# Fitting a minibinder to a fungal phosphotyrosine phosphatase

A site that mixes aromatic rings with charged groups poses a double problem: a binder must cover the nonpolar surfaces while leaving each charge either a partner or access to water. The site considered here combines tyrosines, aliphatic side chains, carboxylates and arginines, mostly on helices and loops. It belongs to a fungal phosphotyrosine protein phosphatase I domain-containing protein.

The target sequence, which may be a single domain of that protein: MKVAFVCLGNICRSPMAEAVFQHIINEKGLGDSVHVESFGTANYHVGDKPDYRTIATCKRHGIPINHRGQQIKPKHFKEFDFILCMDESNLYNLKRIQPNDSKAKVMLFGEYSTDGKYDKIVDDPYYGGEDGFEACYNQCVHFTENFIKQEL

The starting minibinder, 69 residues long: QQARRAAMFEAALAEVMEEYPNDKEKGLEALAEVLREFRREGGLTAQQERKGNAMQRMYEEEGRFPPLV

Folding the sequences together gives this model.
Amino acid sequence: MKVAFVCLGNICRSPMAEAVFQHIINEKGLGDSVHVESFGTANYHVGDKPDYRTIATCKRHGIPINHRGQQIKPKHFKEFDFILCMDESNLYNLKRIQPNDSKAKVMLFGEYSTDGKYDKIVDDPYYGGEDGFEACYNQCVHFTENFIKQEL
Amino acid sequence: QQARRAAMFEAALAEVMEEYPNDKEKGLEALAEVLREFRREGGLTAQQERKGNAMQRMYEEEGRFPPLV
């Protein structure tokens, strides 16, 4: 199974989702069954490390992160089984470039929200205080656990 | 329709940042016009309101727009 996480710039939200997902998959002994990557819809930060606050948040939670920004391309829609994005803007932009012969399920990561505890939209944390990146982390954990239960 | 409006809003913000990266007065005026137009023509979500307000504050205080992420 191949899973891709997507946001706008691939330096804040989707690298965190990738790192959290990889960590939880490894803890459950599923690391050989699932390949995970992350991408941006835009090319603004191709080659860049994640935002230092994404790195710091992952570090606080004991989660390894080693990533460079990359842009989603039409070929990835035939490679990945799931393309999980963060907000409605991401979803619209992905649907516009999705090829007719795509195998990928393109949807919000937050569709795996249960119990009404977490917003389905993973909001851009850049403008929030320290709590914005922690909120994103908590969403990533919740949605990842539910994804594993439902799809694995 | 909601996804399309969200993408249009984000594209409009990106356009302001590309046109006025270092022009404080024109950048703030352009940003205010984008926010005003979207509020008038269907409103903004709470998340979009927070983003727009934070961009205005950051530009007023620091003289630059934050990066698109």
């Amino acid at each position: 199974m191949k899973v891709a996480f997507v946001c706008l710039g691939n330096i804040c939200r989707s690298p965190m989702a990738e790192a959290v997902f990889q960590h939880i998959i490894n803890e459950k002994g599923l690391g050989d069954s699932v390949h995970v990557e992350s991408f941006g819809t835009a090319n603004y930060h191709v080659g860049d490390k994640p935002d230092y606050r994404t790195i710091a948040t992952c570090k606080r939670h004991g989660i390894p992160i080693n990533h460079r920004g990359q842009q989603i391309k039409p070929k990835h829609f035939k490679e990945f089984d799931f393309i999980l994005c963060m907000d409605e803007s991401n979803l619209y932009n992905l649907k516009r470039i999705q090829p007719n012969d795509s195998k990928a399920k393109v949807m919000l990561f937050g569709e795996y929200s249960t119990d009404g505890k977490y917003d389905k939209i993973v909001d851009d944390p850049y403008y929030g205080g320290e709590d914005g990146f922690e909120a994103c982390y908590n969403q990533c954990v919740h949605f990842t656990e539910n994804f594993i239960k439902q799809e694995l | 329709q909601q996804a399309r409006r969200a993408a249009m809003f984000e594209a409009a913000l990106a356009e302001v940042m590309e046109e006025y990266p270092n022009d404080k007065e024109k950048g703030l005026e352009a940003l205010a016009e984008v926010l005003r137009e979207f509020r008038r023509e269907g409103g903004l979500t709470a998340q979009q309101e927070r983003k727009g307000n934070a961009m205005q504050r950051m530009y007023e205080e620091e003289g630059r727009f934050p990066p698109l992420v």

However plausible they look, all structures and outcomes here are computed, not measured. Each mutant is made from the best design so far, called the incumbent, and compared with it. Mutations are always in the binder.

## 1. Pro66→Leu

With Pro66→Leu in the binder's C-terminal loop, predicted binding is weaker. Proline restricts the backbone, so leucine may loosen the loop. Neither the starting design nor this mutant can be placed reliably on the target, however, so there are no contacts to support that idea. Pro66 stays.

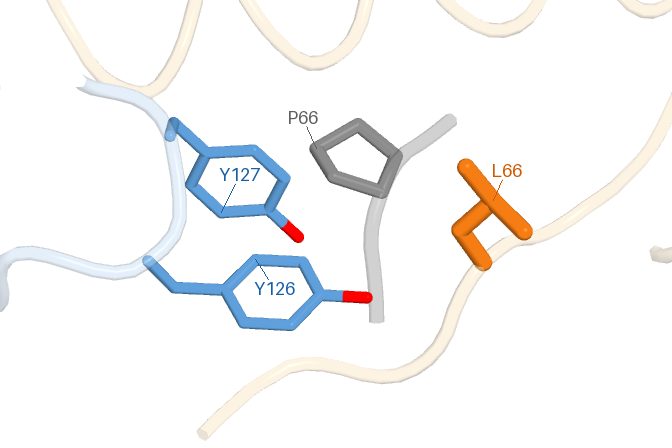
Pro66→Leu with target Tyr126 and Tyr127, the old side chain in gray, the new one in orange and target residues in blue. Only one of the repeated predictions is pictured each time, with dashes for its possible hydrogen bonds; the text follows the consensus of the predictions, so the two can differ.

## 2. Arg40→Ala and Met55→Leu

Combining Arg40→Ala in helix 2 with Met55→Leu in helix 3 leaves the modelled interaction essentially unchanged. One mutation removes a positive charge, and the other exchanges a flexible nonpolar side chain for a branched one. The binder's position remains uncertain, and neither mutation is kept.

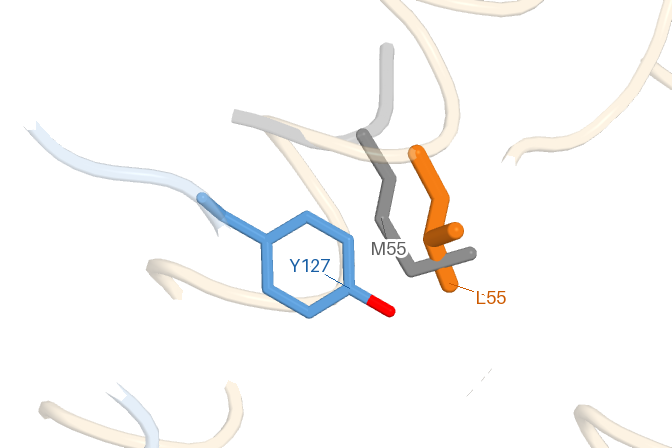
Met55→Leu shown with target Tyr127.

## 3. Met55→Leu

On its own, Met55→Leu performs about as well in silico as the incumbent. Leucine preserves the approximate size and hydrophobicity of methionine, which may be why it is tolerated, although there is still no dependable geometry to inspect. Together with the previous mutant, this suggests that Arg40→Ala also has little effect. The starting design remains the incumbent.

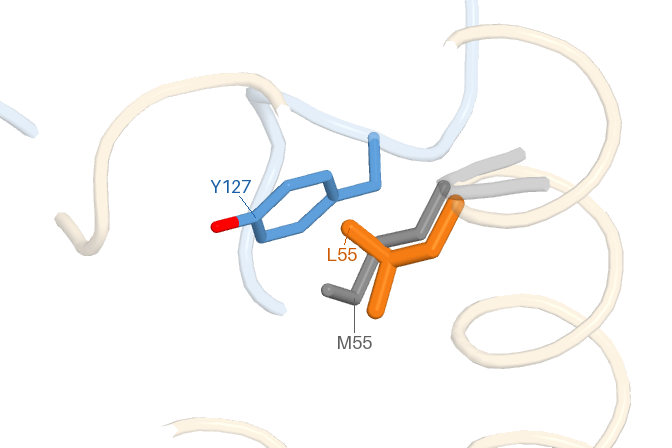
The single mutation Met55→Leu, with target Tyr127.

## 4. Lys51→Ala and Val69→Ile

The mutant carrying Lys51→Ala in helix 3 and Val69→Ile at the C terminus underperforms in silico. It gives up a long, positively charged side chain and enlarges the last residue by one carbon. Without a reliable complex or separate mutants, the loss cannot be assigned to either change. Both are discarded.

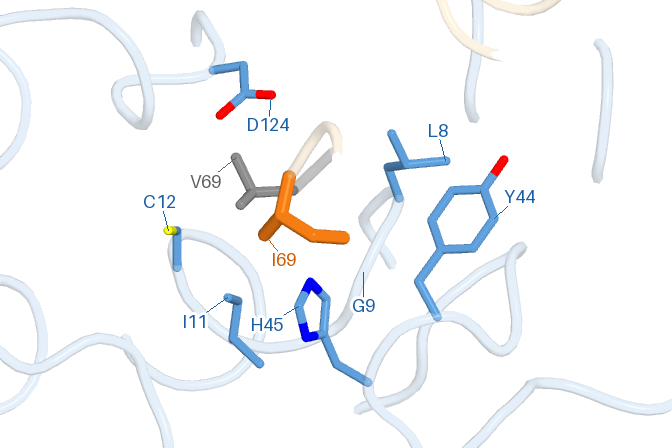
Val69→Ile among target Leu8, Gly9, Ile11, Cys12, Tyr44, His45 and Asp124.

## 5. Ala6→Asn

Ala6→Asn, in helix 1, makes the modelled interaction weaker. Asparagine is larger and more polar than alanine and is less favorable in a helix. Any of these properties could matter, but the binding mode is too uncertain to tell them apart. Ala6 is retained.

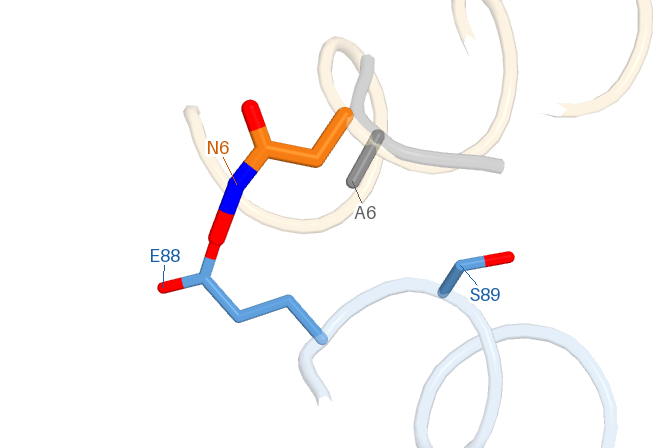
Ala6→Asn with target Glu88 and Ser89.

## 6. Ala3→Asp and Pro66→Ala

When Ala3→Asp in helix 1 accompanies Pro66→Ala in the terminal loop, predicted binding is weaker. The pair adds a negative charge and removes a backbone restraint. This is another setback involving Pro66, but the aspartate could equally be responsible, and no trustworthy contacts are available to decide. The incumbent stands.

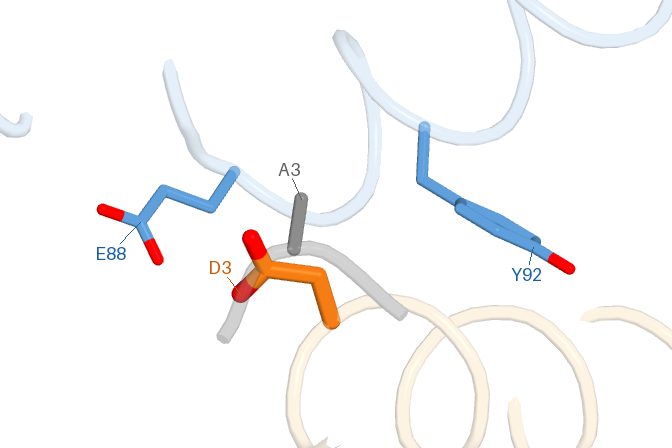
Ala3→Asp with target Glu88 and Tyr92.

## 7. Glu10→Gln and Glu62→Thr

With Glu10→Gln in helix 1 and Glu62→Thr in helix 3, the modelled interface improves. The binder now takes up a defined position, in which its Gln10 rests against target Leu8, while its Thr62 makes no lasting contact with the target.

Glutamine has nearly the shape of glutamate but no charge, so it should cost less to shield from water beside a leucine. Shedding two negative charges may also ease the approach to a site with several carboxylates. Either mutation could therefore contribute, and both pass into the new incumbent.

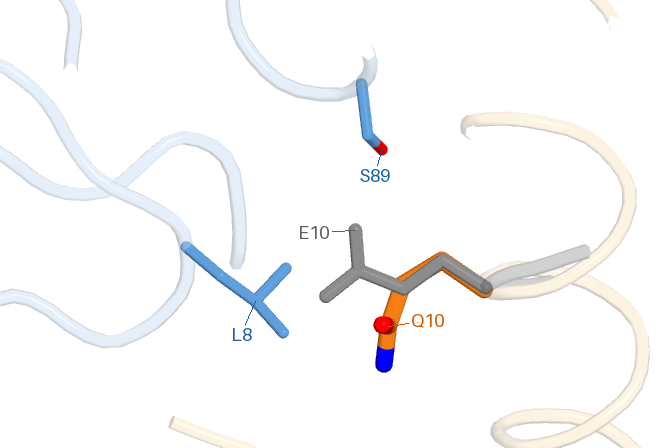
Glu10→Gln with target Leu8 and Ser89.

## 8. Ala7→Tyr and Met58→Lys

Ala7→Tyr in helix 1, together with Met58→Lys in helix 3, gives stronger predicted binding. Binder Ala7 touches only target Tyr92, whereas the tyrosine lies against Tyr92, Asn93 and Arg96 and forms a hydrogen bond with Arg96. A broad ring tipped with a hydroxyl suits this partly aromatic, partly polar patch.

Meanwhile, binder Met58's contacts with target Tyr126 and Tyr127 disappear, and Lys58 finds no stable replacement for them. The contacts point to the tyrosine as the source of the gain, though this pair alone cannot establish that. Both mutations are carried forward.

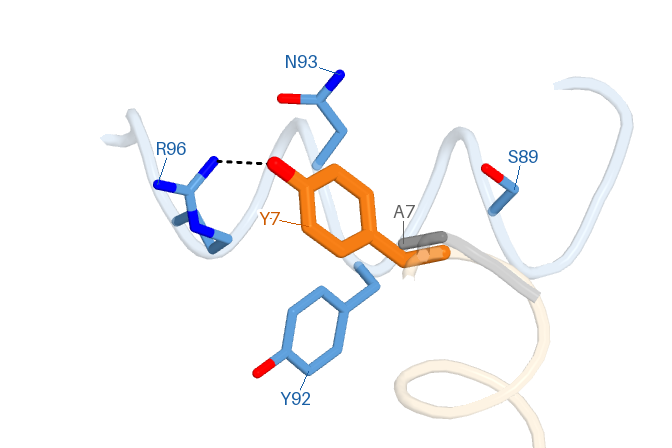
Ala7→Tyr with target Ser89, Tyr92, Asn93 and Arg96.

## 9. Tyr7→Ala

Tyr7→Ala restores the original residue while keeping Lys58, and the modelled interaction gets much weaker. The ring that spans target Tyr92, Asn93 and Arg96 is gone, and the binder no longer has a well-defined placement. Reverting one member of a pair is a way to isolate its role: here it shows that the incumbent depends heavily on Tyr7, which stays.

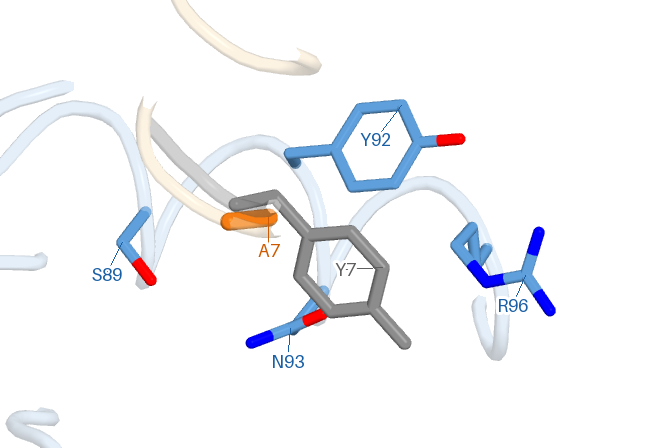
Tyr7→Ala with target Ser89, Tyr92, Asn93 and Arg96.

## 10. Gln2→Arg

The Gln2→Arg mutant, altered at the start of helix 1, outperforms the incumbent in silico. Glutamine only grazes target Glu88, but arginine lies against it and forms a salt bridge. Its longer reach and complementary charge probably explain the gain. Arg2 joins the incumbent.

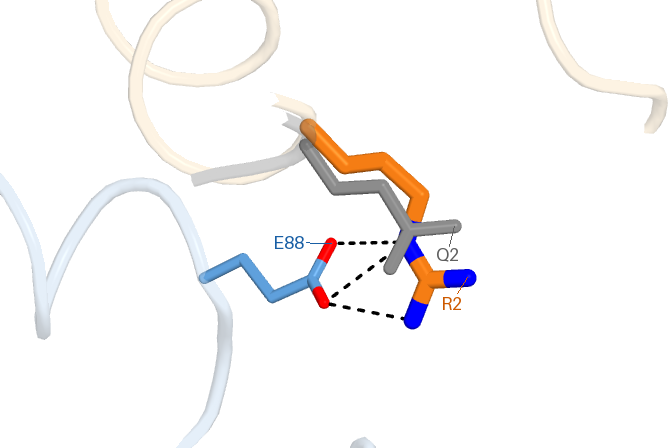
Gln2→Arg with target Glu88.

## 11. Arg4→Asn

After Arg4→Asn, also in helix 1, the modelled interface deteriorates sharply. Binder Arg4 leans on target Tyr92 in the incumbent, while the mutant cannot be positioned with confidence. Arginine offers a long chain and a flat guanidinium group, both good partners for an aromatic ring. Asparagine may be too short for that role and may also destabilize the helix. Arg4 is kept.

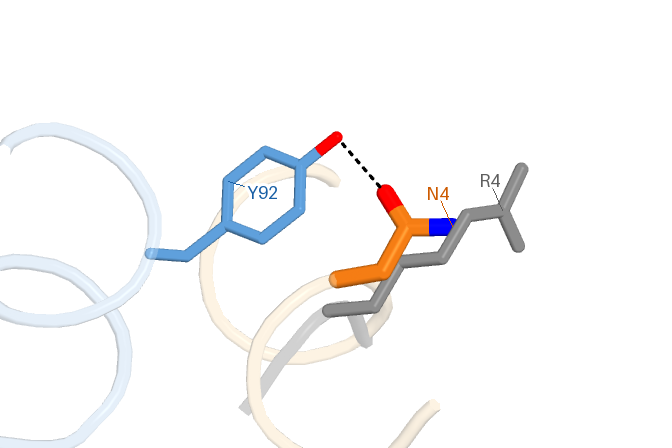
Arg4→Asn with target Tyr92.

## 12. Tyr7→Val and Lys51→Ile

Pairing Tyr7→Val with Lys51→Ile makes predicted binding far weaker. In the incumbent, Tyr7 covers the patch around target Tyr92, while Lys51 forms a salt bridge with target Asp124 and lies along target Tyr127. Valine lacks the ring and hydroxyl, and isoleucine lacks the charge.

The mutant has no reliable binding mode, plausibly because helices 1 and 3 lose their holds together. The share due to each mutation is unknown, and both are dropped.

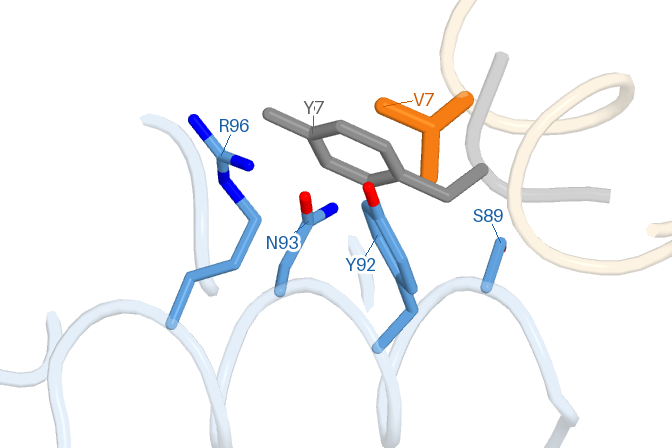
Tyr7→Val with target Ser89, Tyr92, Asn93 and Arg96.

## 13. Gln47→Asn

Gln47→Asn shortens a side chain in helix 3 by one methylene, and the modelled interaction gets stronger. Glutamine both touches target Asp123 and hydrogen-bonds to it. Asparagine keeps the contact but loses the bond, so the contacts do not explain the gain. A shorter, less flexible side chain might be easier to accommodate, but that is conjecture. This mutant becomes the incumbent.

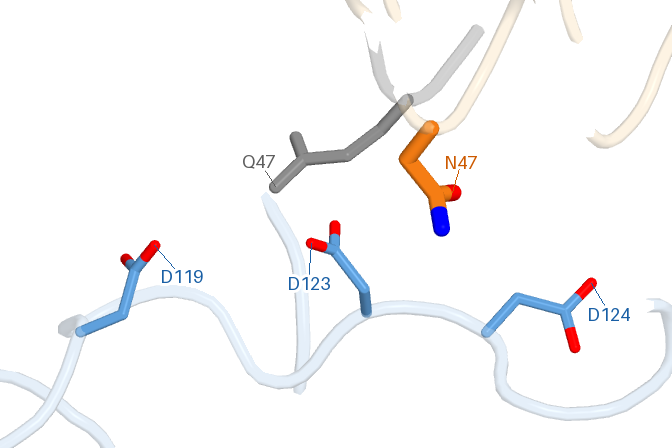
Gln47→Asn with target Asp119, Asp123 and Asp124.

## 14. Tyr7→Ala and Ala12→Ser

Carrying Tyr7→Ala and Ala12→Ser, both in helix 1, this mutant underperforms by a wide margin in silico. Binder Ala7 touches target Ser89 and Tyr92 but does not reach Asn93 or Arg96. Binder position 12 has no persistent contact before or after.

Farther away, binder Met17 loses its contact with target Tyr44, as does binder Val69 with target His45, suggesting a shift in how the binder sits. Given mutant 9, losing the tyrosine could suffice to explain the result. Neither mutation is adopted.

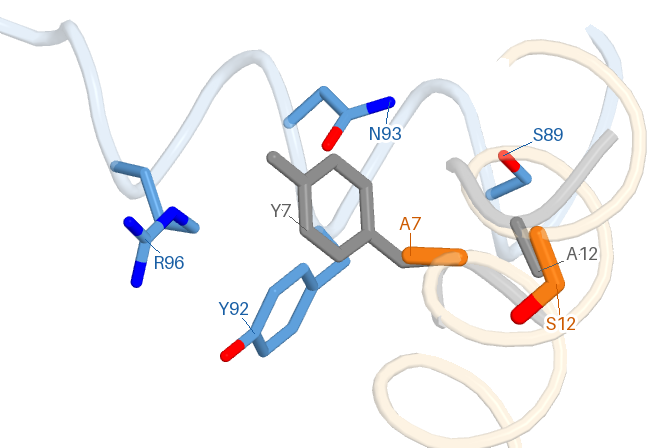
Tyr7→Ala and Ala12→Ser, with target Ser89, Tyr92, Asn93 and Arg96.

## 15. Ala3→Val and Glu18→Leu

Ala3→Val and Glu18→Leu add hydrophobic bulk toward opposite ends of helix 1, and the modelled interface deteriorates greatly. Binder Val3 retains alanine's contacts with target Glu88 and Tyr92 and also reaches Leu91. Binder Leu18, like the glutamate it replaces, only brushes target Tyr44.

The losses appear elsewhere. Binder Met17 parts from target Tyr44, binder Val69 parts from target His45, and the backbone hydrogen bond between binder Pro67 and target Tyr127 disappears. Valine may wedge the helix out of position, although the leucine could also contribute. An extra local contact is no guarantee of a better overall fit, and the incumbent is unchanged.

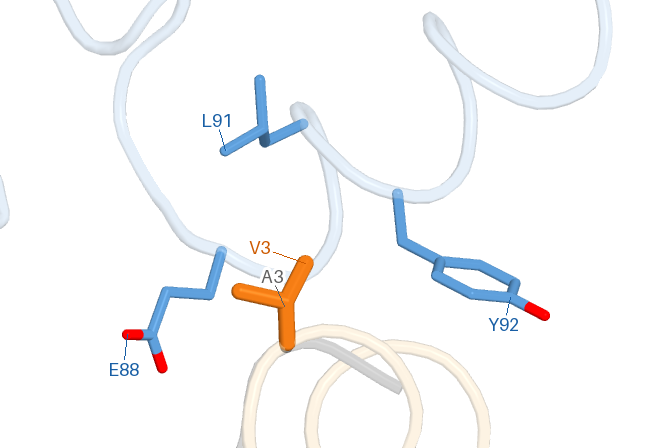
Ala3→Val with target Glu88, Leu91 and Tyr92.

## 16. Glu19→Arg

The charge reversal Glu19→Arg in helix 1 yields much weaker predicted binding. Neither residue engages the target consistently, so direct contacts offer no explanation. The mutation might disturb electrostatic interactions within the binder or shift its overall charge unfavorably. Glu19 stays.

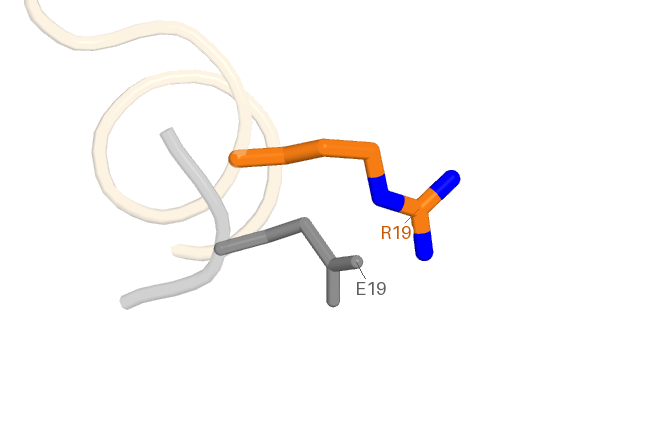
Glu19→Arg, with no target residue near enough to be drawn.

## 17. Asn53→Lys and Met55→Leu

With Asn53→Lys and Met55→Leu in helix 3, the modelled interaction gets weaker. Binder position 55 sits against target Tyr127 as either methionine or leucine, and position 53 has no regular target partner in either form, so the contacts leave the loss unexplained. The neutral result of mutant 3 casts some suspicion on Lys53, but it comes from a different background with no settled binding mode. Both mutations are set aside.

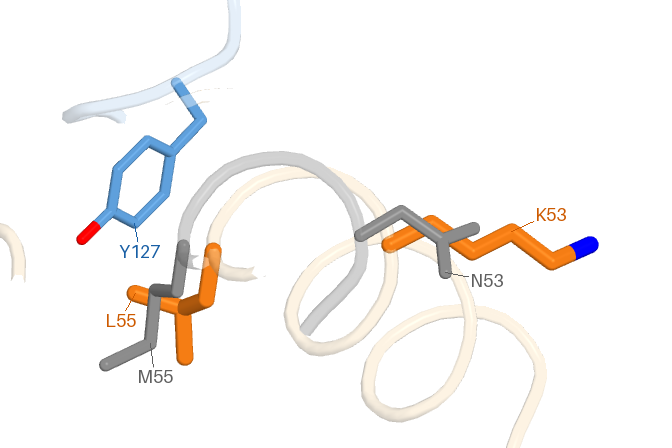
Met55→Leu and Asn53→Lys, with target Tyr127.

## 18. Tyr7→Ala

Made alone in the present incumbent, Tyr7→Ala leaves predicted binding far weaker. Alanine contacts target Ser89 and Tyr92, giving up Asn93 and Arg96 along with the hydrogen bond. Binder Met17 and Val69 also lose touch with target Tyr44 and His45, respectively, and binder Pro67 loses its backbone hydrogen bond to target Tyr127.

A large loss like that of mutant 14 thus occurs without Ser12. The distant changes suggest that Tyr7 helps to orient the whole binder, and it is retained.

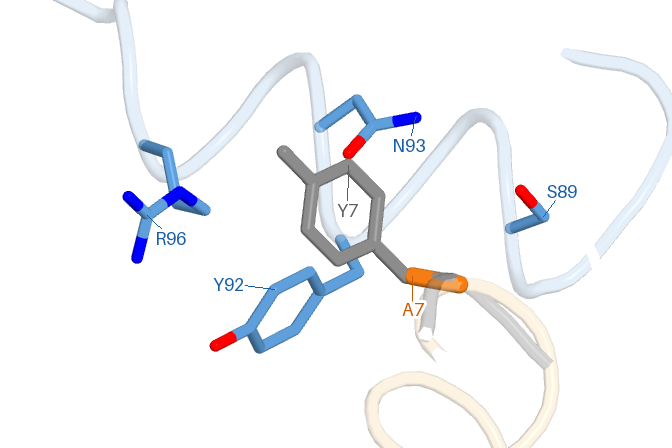
The single mutation Tyr7→Ala, with target Ser89, Tyr92, Asn93 and Arg96.

## What this target wants from a binder

The best design overall is mutant 13, which carries Gln2→Arg, Ala7→Tyr, Glu10→Gln, Gln47→Asn, Met58→Lys and Glu62→Thr. It far outperforms the starting design in silico, and its interface is predicted with confidence.

Its sequence: QRARRAYMFQAALAEVMEEYPNDKEKGLEALAEVLREFRREGGLTANQERKGNAMQRKYEETGRFPPLV

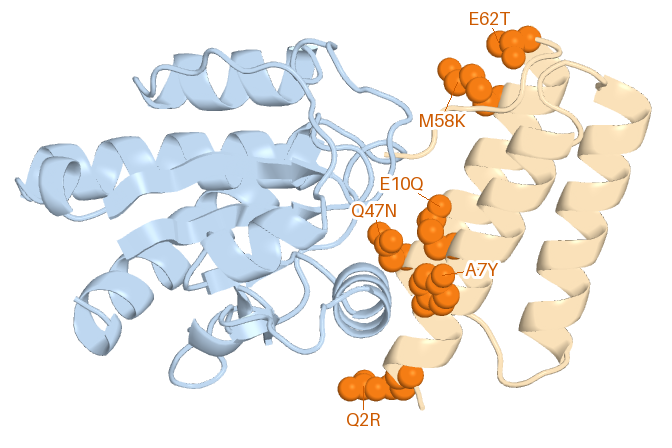
The final complex, with the target in pale blue, the binder in pale orange and the side chains that differ from the start as orange spheres.

On helix 1, the predictions favor a tyrosine at position 7 that covers target Tyr92 and Asn93 and hydrogen-bonds to Arg96. They also favor arginine at position 2, to pair with target Glu88, and at position 4, to lie against target Tyr92. Single mutations support each of these choices. Small alanines at binder positions 3 and 6 fit beside target Glu88, while neutral Gln10 and nonpolar Met17 meet target Leu8 and Tyr44, respectively.

On helix 3, the favored design places a short amide, Asn47, against target Asp123 and a positive Lys51 against target Asp124. Binder Lys51, Ala54 and Met55 gather around target Tyr127.

In the terminal loop, binder Pro66 and Pro67 meet target Tyr127 and Tyr126. Binder Leu68 rests on target Tyr44 and makes a backbone hydrogen bond to His45. Binder Val69 nestles among target Ile11, Cys12, His45 and Tyr126, with a main-chain hydrogen bond to Gly9. Prolines and aliphatic side chains appear to suit this region, though most of these positions are not tested individually.

The predictions argue most clearly against shrinking binder Tyr7, replacing Arg4 with asparagine or reversing the charge of Glu19, even though that residue lies outside the interface. They also disfavor asparagine at position 6 and leucine at position 66. Enlarging Ala3 or removing the charge of Lys51 looks risky as well, with the caution that this evidence comes only from paired mutations.